Reading side-chain swaps in a minibinder for a Dyella peptidase domain

Target, the N-terminal domain of Peptidase_S41 from Dyella: MRTTTFVLLLIFPMLSTAVQATDADSSVQAAEHLIQTHYAHRDRLATIHRVLGIDRRLGAYRAAASDAELVARVNADLRVASKDVDLRLMLKDTGEAARSAEQGGEVCRGRSNKPSRTPRIAYFDIDAHLRLAVPTCSPA

Starting binder, 80 residues: SDLEKQFIAKPTDFLQVLGDYYLAEQAGDDDGAKKVVKENKKLIKEMKKLFRKNEDLMLVMQAALAQNGMDVDVLKPIFQ

Modelled complex:
């Protein structure tokens, strides 16, 4: 069954030859720094750090063949580590990034339940290609 | 880091085993699915042991399965 080897290489990027090794790991480390700085759910940071660290050491991010594959892999890791659909990476030049910014009209509420000017989800540009969405306040 | 090196080799091989099992089940190839489990019995046992000792590795495996669209219900016989 030698033909299945090519399919597995395409499905499991960690078996592929890395093309963007250094830039991918640096982008993920920058994203993690922003998460550690801004993410409201402080109790989830240790698990996020360890999960991203394991996949970095496994070469999963370096094996991504495109920014879209990298985004998919990082988001899969963030989902299992945080269980938070609002914590996610995205491509800057897509309609998804634009729609996310427009949908971010909600703001944090203060201690007396007053609205603040802090958006509930903050968006950060990581590099020329990637944007990170980070929840900055706990859900009510 | 010797444990980390072992994580690199075994998780990759295990993902291939899960993929082979999944494809056999989707094709209705019951004999092929049984053969995958029989031929990889040691690796499956070792990975179950590693997952019990390292919850973060299990999370990474779950992320890999989700990224590849693998239905966990199809794979449950391997994890029992």
């Amino acid at each position: 069954m030698r033909t299945t080897t090519f399919v597995l290489l395409l499905i499991f990027p960690m078996l592929s030859t890395a093309v963007q090794a250094t830039d991918a790991d640096s982008s993920v480390q920058a994203a993690e720094h922003l998460i550690q700085t801004h993410y409201a759910h402080r109790d989830r940071l240790a698990t996020i750090h360890r999960v991203l660290g394991i996949d970095r050491r496994l070469g999963a991010y370096r094996a991504a063949a495109s920014d879209a594959e990298l985004v998919a892999r990082v988001n899969a890791d963030l989902r299992v580590a945080s269980k938070d659909v609002d914590l996610r990476l995205m491509l800057k030049d897509t309609g998804e990034a634009a729609r996310s910014a427009e949908q971010g009209g909600e703001v944090c509420r203060g201690r007396s339940n007053k609205p603040s000017r802090t958006p509930r989800i903050a968006y950060f540009d990581i590099d020329a290609h990637l944007r990170l969405a980070v929840p900055t306040c706990s859900p009510a | 880091s010797d444990l980390e090196k072992q994580f690199i080799a075994k998780p990759t091989d295990f993902l291939q085993v899960l993929g082979d099992y999944y494809l056999a089940e989707q094709a209705g190839d019951d004999d092929g699915a049984k053969k995958v489990v029989k031929e990889n019995k040691k690796l499956i046992k070792e990975m179950k042991k590693l997952f019990r000792k390292n919850e973060d590795l299990m999370l990474v495996m779950q992320a890999a399965l989700a990224q590849n669209g693998m239905d966990v219900d199809v794979l449950k016989p391997i994890f029992q």

The site combines a helical surface of the target with a hydrophobic loop near its N-terminus. At the start, binder helix 3 lays L59 and V60 against target V51, A63 against target A76, D77 and V80, and Q67 against target R73, while its D56 forms a salt bridge with target R50. In binder helix 1, E4 pairs with target R57, I8 meets target L58, and Q16 reaches target L8.

All structures and outcomes here are a prediction model's reading of the interface, and none is a laboratory measurement. Each trial is compared with the parent, the best design up to that point.

1. What does P11A/A63S do to the starting binder? Prediction: the modelled interaction gets stronger, and this design becomes the parent. Binder S63 keeps alanine's contacts with target A76, D77 and V80 and adds hydrogen bonds to the side chain and backbone of D77. Binder position 11 has no steady contact before or after. The pose shifts, bringing binder L57 onto target I54, while binder Q67 gains target A76 and loses its hydrogen bond to R73. A small hydroxyl beside an aspartate is a plausible source of the gain, though P11A may contribute.

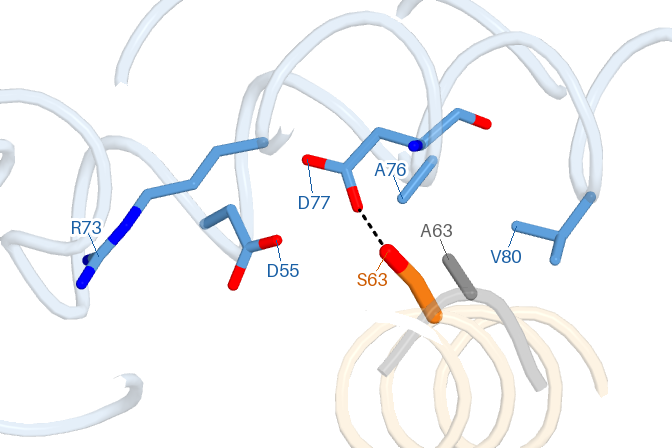
A63S near target A76, D77 and V80, with the old side chain gray, the new one orange and target residues blue. Only one of the repeated predictions is pictured each time, with dashes for its possible hydrogen bonds; the text follows the consensus of the predictions, so the two can differ.

2. How does S63K/Q67H, in helix 3, fare? Prediction: it is expected to hurt badly. The model cannot place the binder reliably, so there are no new contacts to read. Lysine could in principle pair with target D77, but it may be too long for the space that serine occupies.

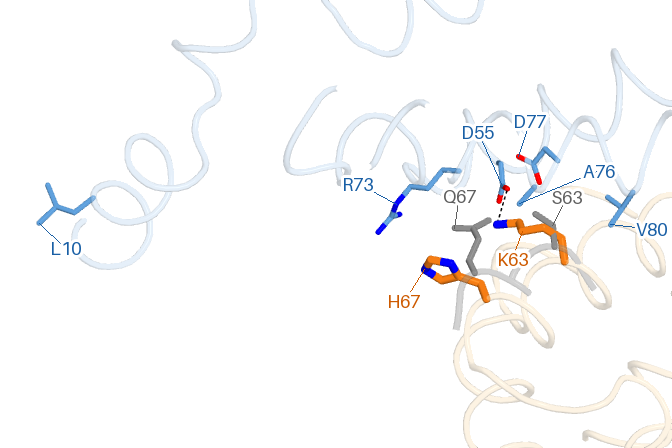
S63K/Q67H with target R73, A76, D77 and V80.

3. What follows from E4N/L23G, in helix 1? Prediction: predicted affinity falls. Binder E4 lies against target I54 and forms a salt bridge with R57, whereas the shorter, neutral asparagine only grazes them. Glycine at binder position 23 gives up leucine's contact with target F6 and tends to loosen helices. Either loss could matter, and a new contact between binder F7 and target I54 does not make up the difference.

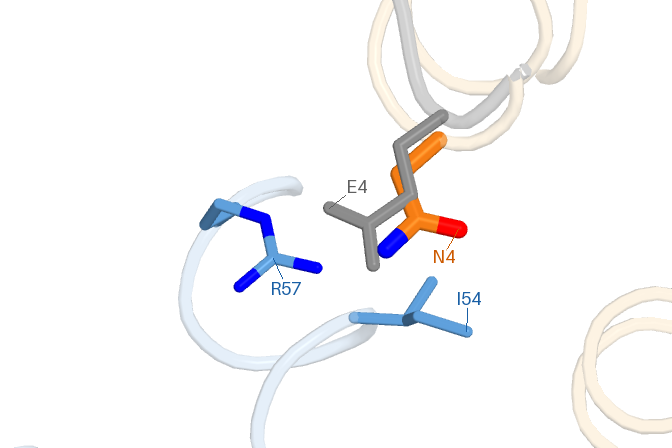
E4N beside target I54 and R57.

4. What is the effect of L15V/S63I? Prediction: the modelled interaction gets much weaker, with no dependable pose. In the parent, binder L15 rests on target V7 and I11, which valine may not reach. Isoleucine at binder position 63 adds branched bulk and has no hydroxyl to offer target D77.

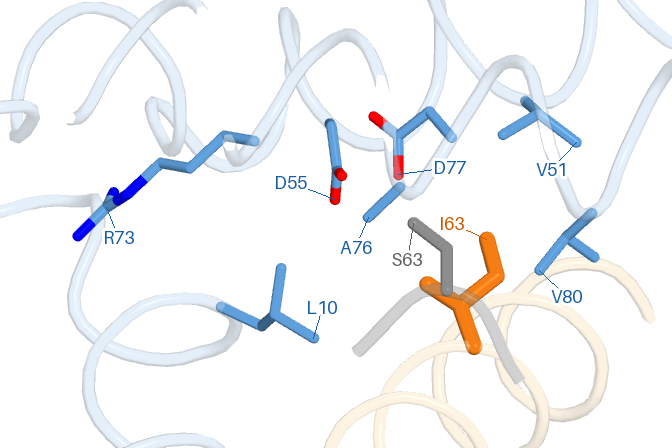
S63I among target A76, D77 and V80.

5. How does helix 3 respond to L59M/V60L/S63Y? Prediction: this is expected to be a far weaker binder, and its placement is uncertain. Binder L59 normally lies between target V51 and V80, and binder V60 on target V51 and I54. Their replacements stay hydrophobic but change shape. Tyrosine at 63 retains a hydroxyl, though at the far end of a large ring. Crowding is a reasonable guess, but no single swap can be blamed.

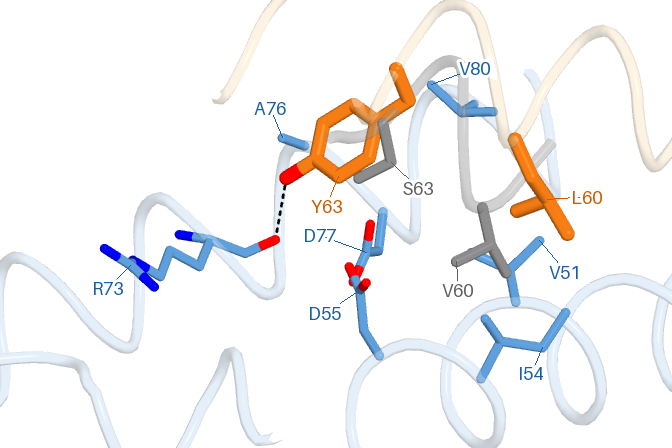
V60L/S63Y with target V51, I54, D77 and V80.

6. What happens with L59Y/Q67K? Prediction: predicted affinity falls steeply. The contacts alone do not explain this. Binder Y59 keeps target V51 and V80 and adds T47, while binder K67 keeps target R73 and A76 and forms salt bridges with D55 and D77. Perhaps the ring fits poorly, or lysine pays for shedding water next to the positive R73. Added contacts need not mean a better design.

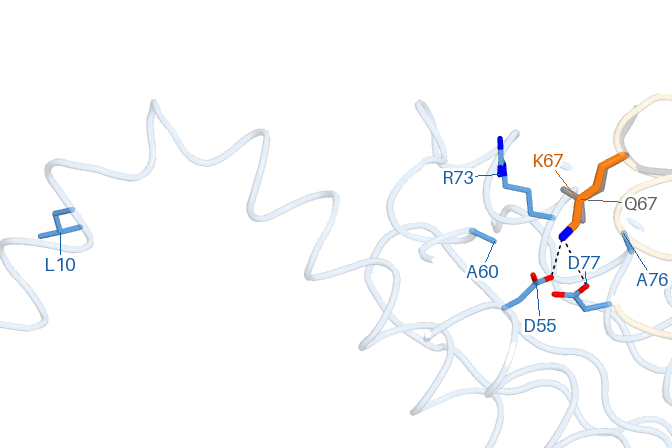
Q67K near target D55, R73, A76 and D77.

7. Where does L15I/D56Q/S63H leave the design? Prediction: it is predicted to weaken binding greatly, and no trustworthy pose emerges. Glutamine removes the charge that binder D56 pairs with target R50, histidine puts a ring in serine's place beside target D77, and isoleucine reshapes binder position 15, which faces the target's loop. Their effects cannot be separated.

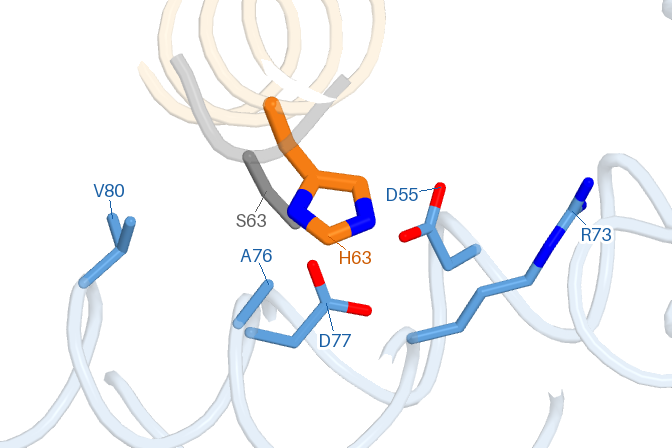
S63H beside target A76, D77 and V80.

8. What about S63H/N68W? Prediction: the modelled interaction is far weaker, and the binder's position is unresolved. Binder N68 touches target F6 in the parent, so tryptophan might seem a good aromatic partner, but no reliable structure shows such a pairing. S63H is shared with trial 7, which casts suspicion on the histidine without clearing the tryptophan.

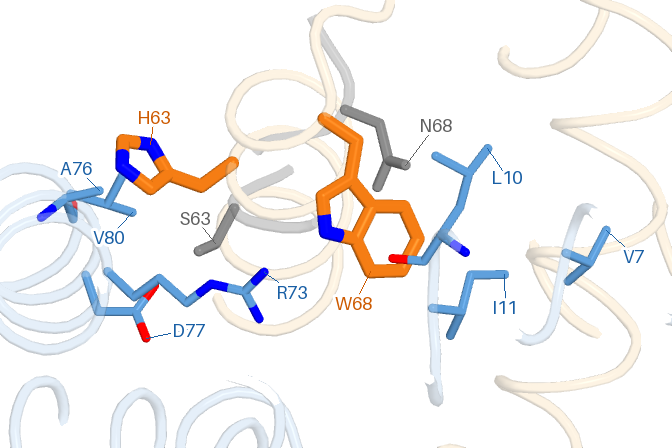
S63H/N68W with target V7, L10, I11 and D77.

9. What does T12Q do by itself? Prediction: predicted affinity stays about level, and the parent is retained. Binder T12 leans on target F12, while the longer glutamine leans on neighbouring target I11. Trading one hydrophobic partner for another appears to be an even exchange.

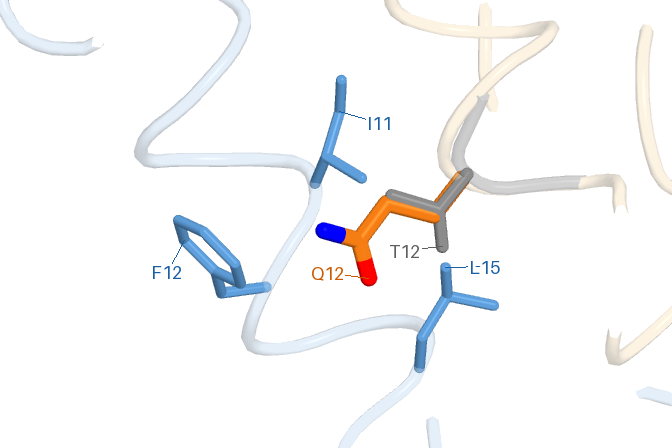
T12Q near target I11, F12 and L15.

10. What does P77E, in helix 4, do by itself? Prediction: it is expected to help, and the swap is carried into a new parent. Neither residue makes steady contact with the target, so contacts do not account for the gain. Glutamate restores a backbone amide hydrogen that proline lacks and may steady the binder's helix, or its charge may act at a distance.

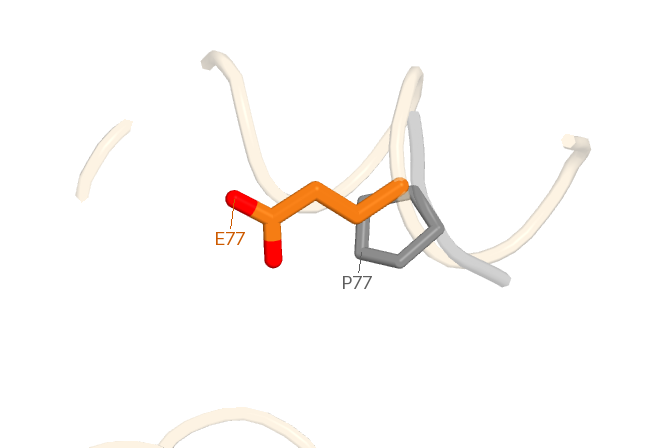
P77E, with no target residue close enough to be drawn.

11. How does D56Y/S63L/Q67V compare with this parent? Prediction: it is expected to be a much weaker binder, with no settled pose. Three polar side chains on binder helix 3 become more hydrophobic, removing the groups that pair with target R50 and D77 and shortening the residue beside target R73. This charged part of the target probably needs polar partners, and leucine may also be too big for position 63.

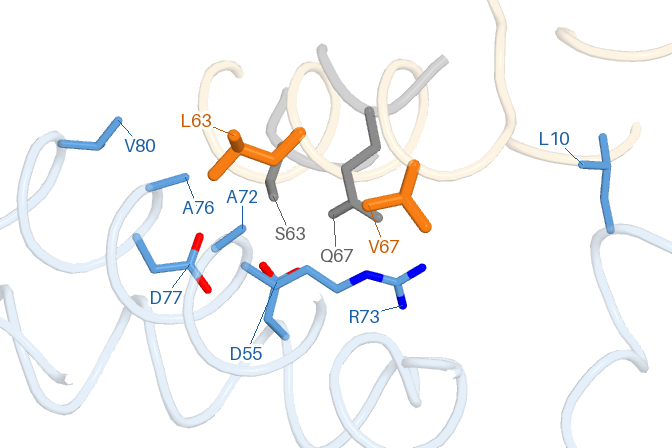
S63L/Q67V with target R73, A76, D77 and V80.

12. What comes of T12Q/L23Q? Prediction: the modelled interaction gets weaker. In this parent binder T12 touches target L8, a contact that glutamine loses as the pose shifts and binder V60 gains target V51. Binder position 23 has no steady contact in either design. T12Q was neutral alone, which points toward L23Q, but that comparison used an earlier parent.

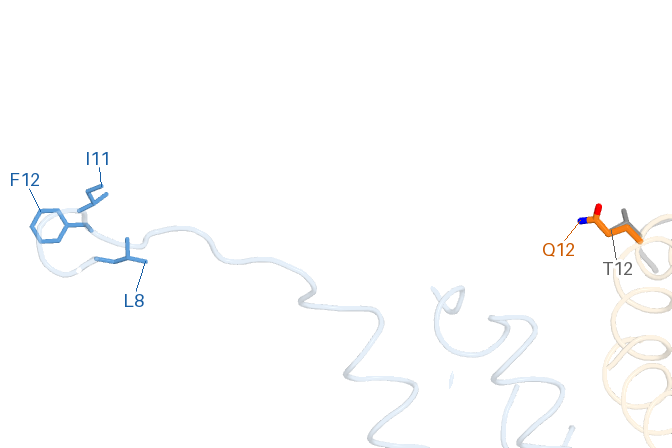
T12Q near target L8, I11 and F12.

13. How does helix 1 take E4F/L15H? Prediction: the pair is predicted to weaken binding. Binder F4 lies against target R57 and L58 but cannot form glutamate's salt bridge. Binder position 15 makes no steady contact before or after. Elsewhere, binder V60 gains target V51 and binder Q67 loses target A76. As in trial 3, the lost charge pair is a plausible cause, though a second swap clouds the comparison.

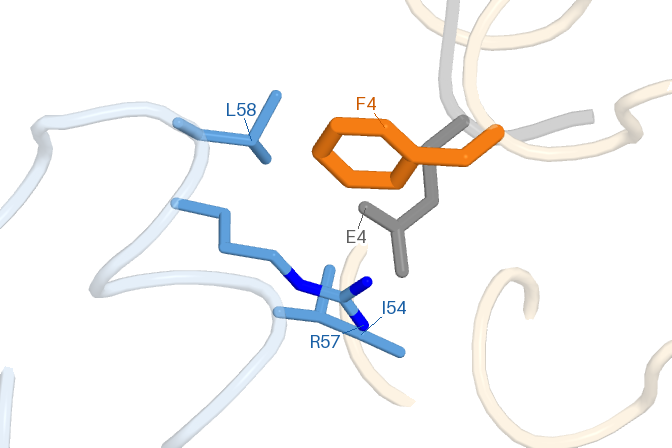
E4F beside target I54, R57 and L58.

14. What is the result of L57N/A64V, in helix 3? Prediction: predicted affinity falls. Binder L57 sits against target I54, which polar asparagine only brushes. Binder position 64 stays marginal, skimming target L10 as alanine and D55 as valine. The pose shifts, with binder F7 moving from target L58 to I54. Poorer hydrophobic cover from position 57 may be part of the cost.

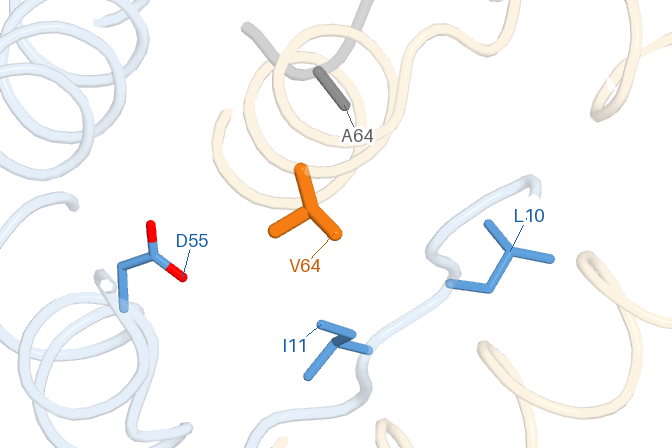
A64V near target L10, I11 and D55.

15. What does L57M/L59W/Q67Y bring? Prediction: it is expected to hurt severely. Binder M57 loses target I54, binder W59 adds target T47 to V51 and V80, and binder Y67 trades target A76 for A72 while keeping R73. The binder shifts, and its S63 gains a backbone hydrogen bond to target R73. As in trial 6, a ring at 59 reaches further without benefit, suggesting that bulk disturbs the seating of helix 3.

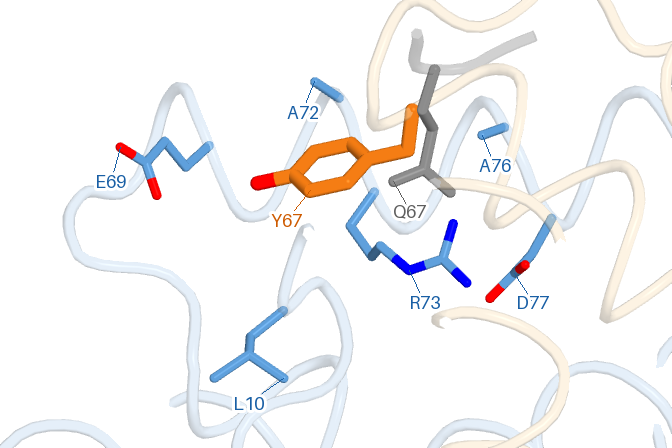
Q67Y with target A72, R73 and A76.

16. What happens with I8R/T12Q/A66S? Prediction: predicted affinity rises, and all three swaps pass into the new parent. Binder R8 keeps isoleucine's contact with target L58, reaches target F12 and hydrogen-bonds to the backbone of target R57. Binder A11 also gains target F12. Binder position 12 stays on target L8, and position 66 has no steady contact. Arginine's long nonpolar stem and polar tip offer the clearest explanation, although the swap is not tested alone.

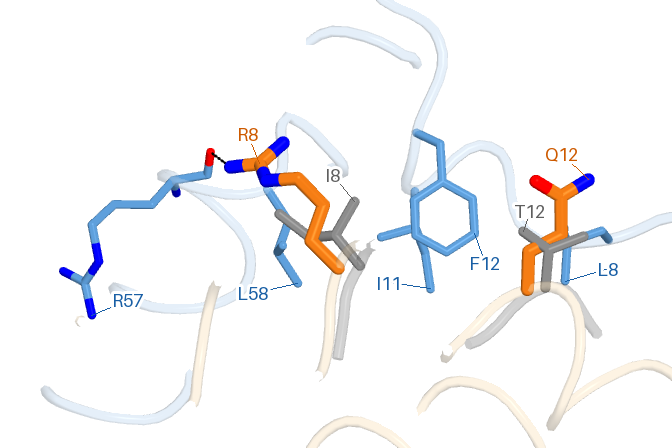
I8R/T12Q with target L8, F12, R57 and L58.

17. How does E4Q/R8H/Q67K fare? Prediction: the modelled interaction weakens sharply. Binder Q4 touches target I54 but holds R57 by a hydrogen bond in place of a salt bridge. Binder H8 keeps only target L58, and binder A11 loses target F12. Binder K67 forms a salt bridge with target D55 but gives up glutamine's contact with target L9. As in trial 6, lysine's new charge pairing does not rescue the design.

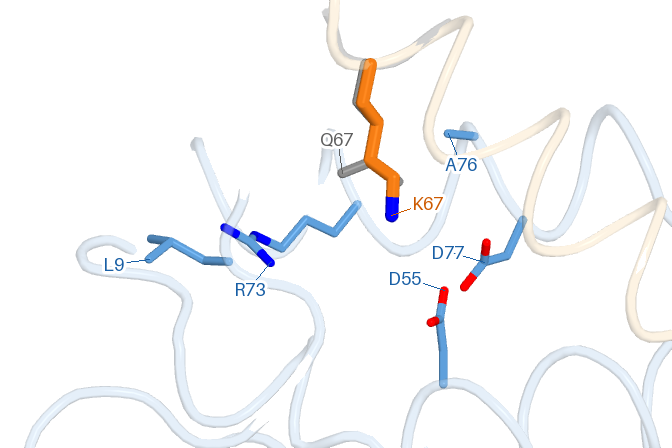
Q67K near target L9, D55, R73 and A76.

18. What does R8I/L15Y do? Prediction: it is predicted to weaken binding by a wide margin. Back at isoleucine, binder position 8 keeps target L58 but loses F12 and the hydrogen bond to the R57 backbone. Binder position 15 moves from target L8 to F6. The pose shifts: binder A11 leaves target F12, and binder Q67 loses target A76 while hydrogen-bonding to R73. This fits a useful role for arginine, though the tyrosine may do harm of its own.

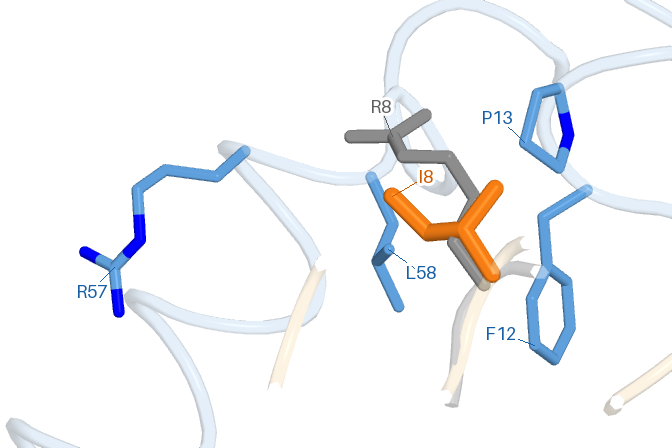
R8I with target F12, R57 and L58.

The best design overall comes from trial 16 and carries I8R/P11A/T12Q/A63S/A66S/P77E. It is expected to be a far stronger binder than the starting design, and its interface is modelled with confidence.

Final binder: SDLEKQFRAKAQDFLQVLGDYYLAEQAGDDDGAKKVVKENKKLIKEMKKLFRKNEDLMLVMQSALSQNGMDVDVLKEIFQ

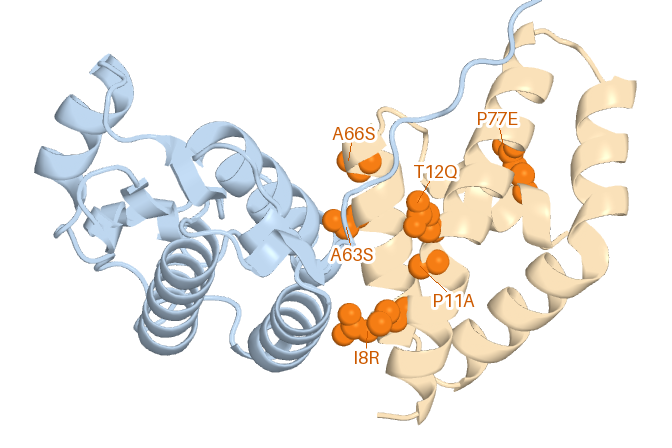
The whole final complex, with the target pale blue, the binder pale orange and side chains that differ from the start as orange spheres.

What does this target want from a binder? Most swaps come in groups, so the preferences are inferences. On binder helix 3, the predictions favor a small residue at 63, ideally serine bonded to target D77. Every design with a larger residue there loses a reliable pose. They also favor moderate aliphatic side chains, with binder L59 on target V51 and V80 and binder L57 and V60 on target I54. Polar residues flank these: binder D56 pairs with target R50, and neutral binder Q67 lies by target R73 and A76.

On binder helix 1, the predictions favor glutamate at 4 for target R57 and arginine at 8, spanning target F12 and L58 and bonding to the R57 backbone. Binder F7 covers target L58, while binder A11, L15 and L23 meet the target's hydrophobic loop. Binder position 12 accepts threonine or glutamine, and away from the interface glutamate is preferred to proline at 77. The predictions argue against bulk at 63, aromatic rings at 59, lysine at 67 and removal of the acids at 4 and 56, even when a swap adds contacts.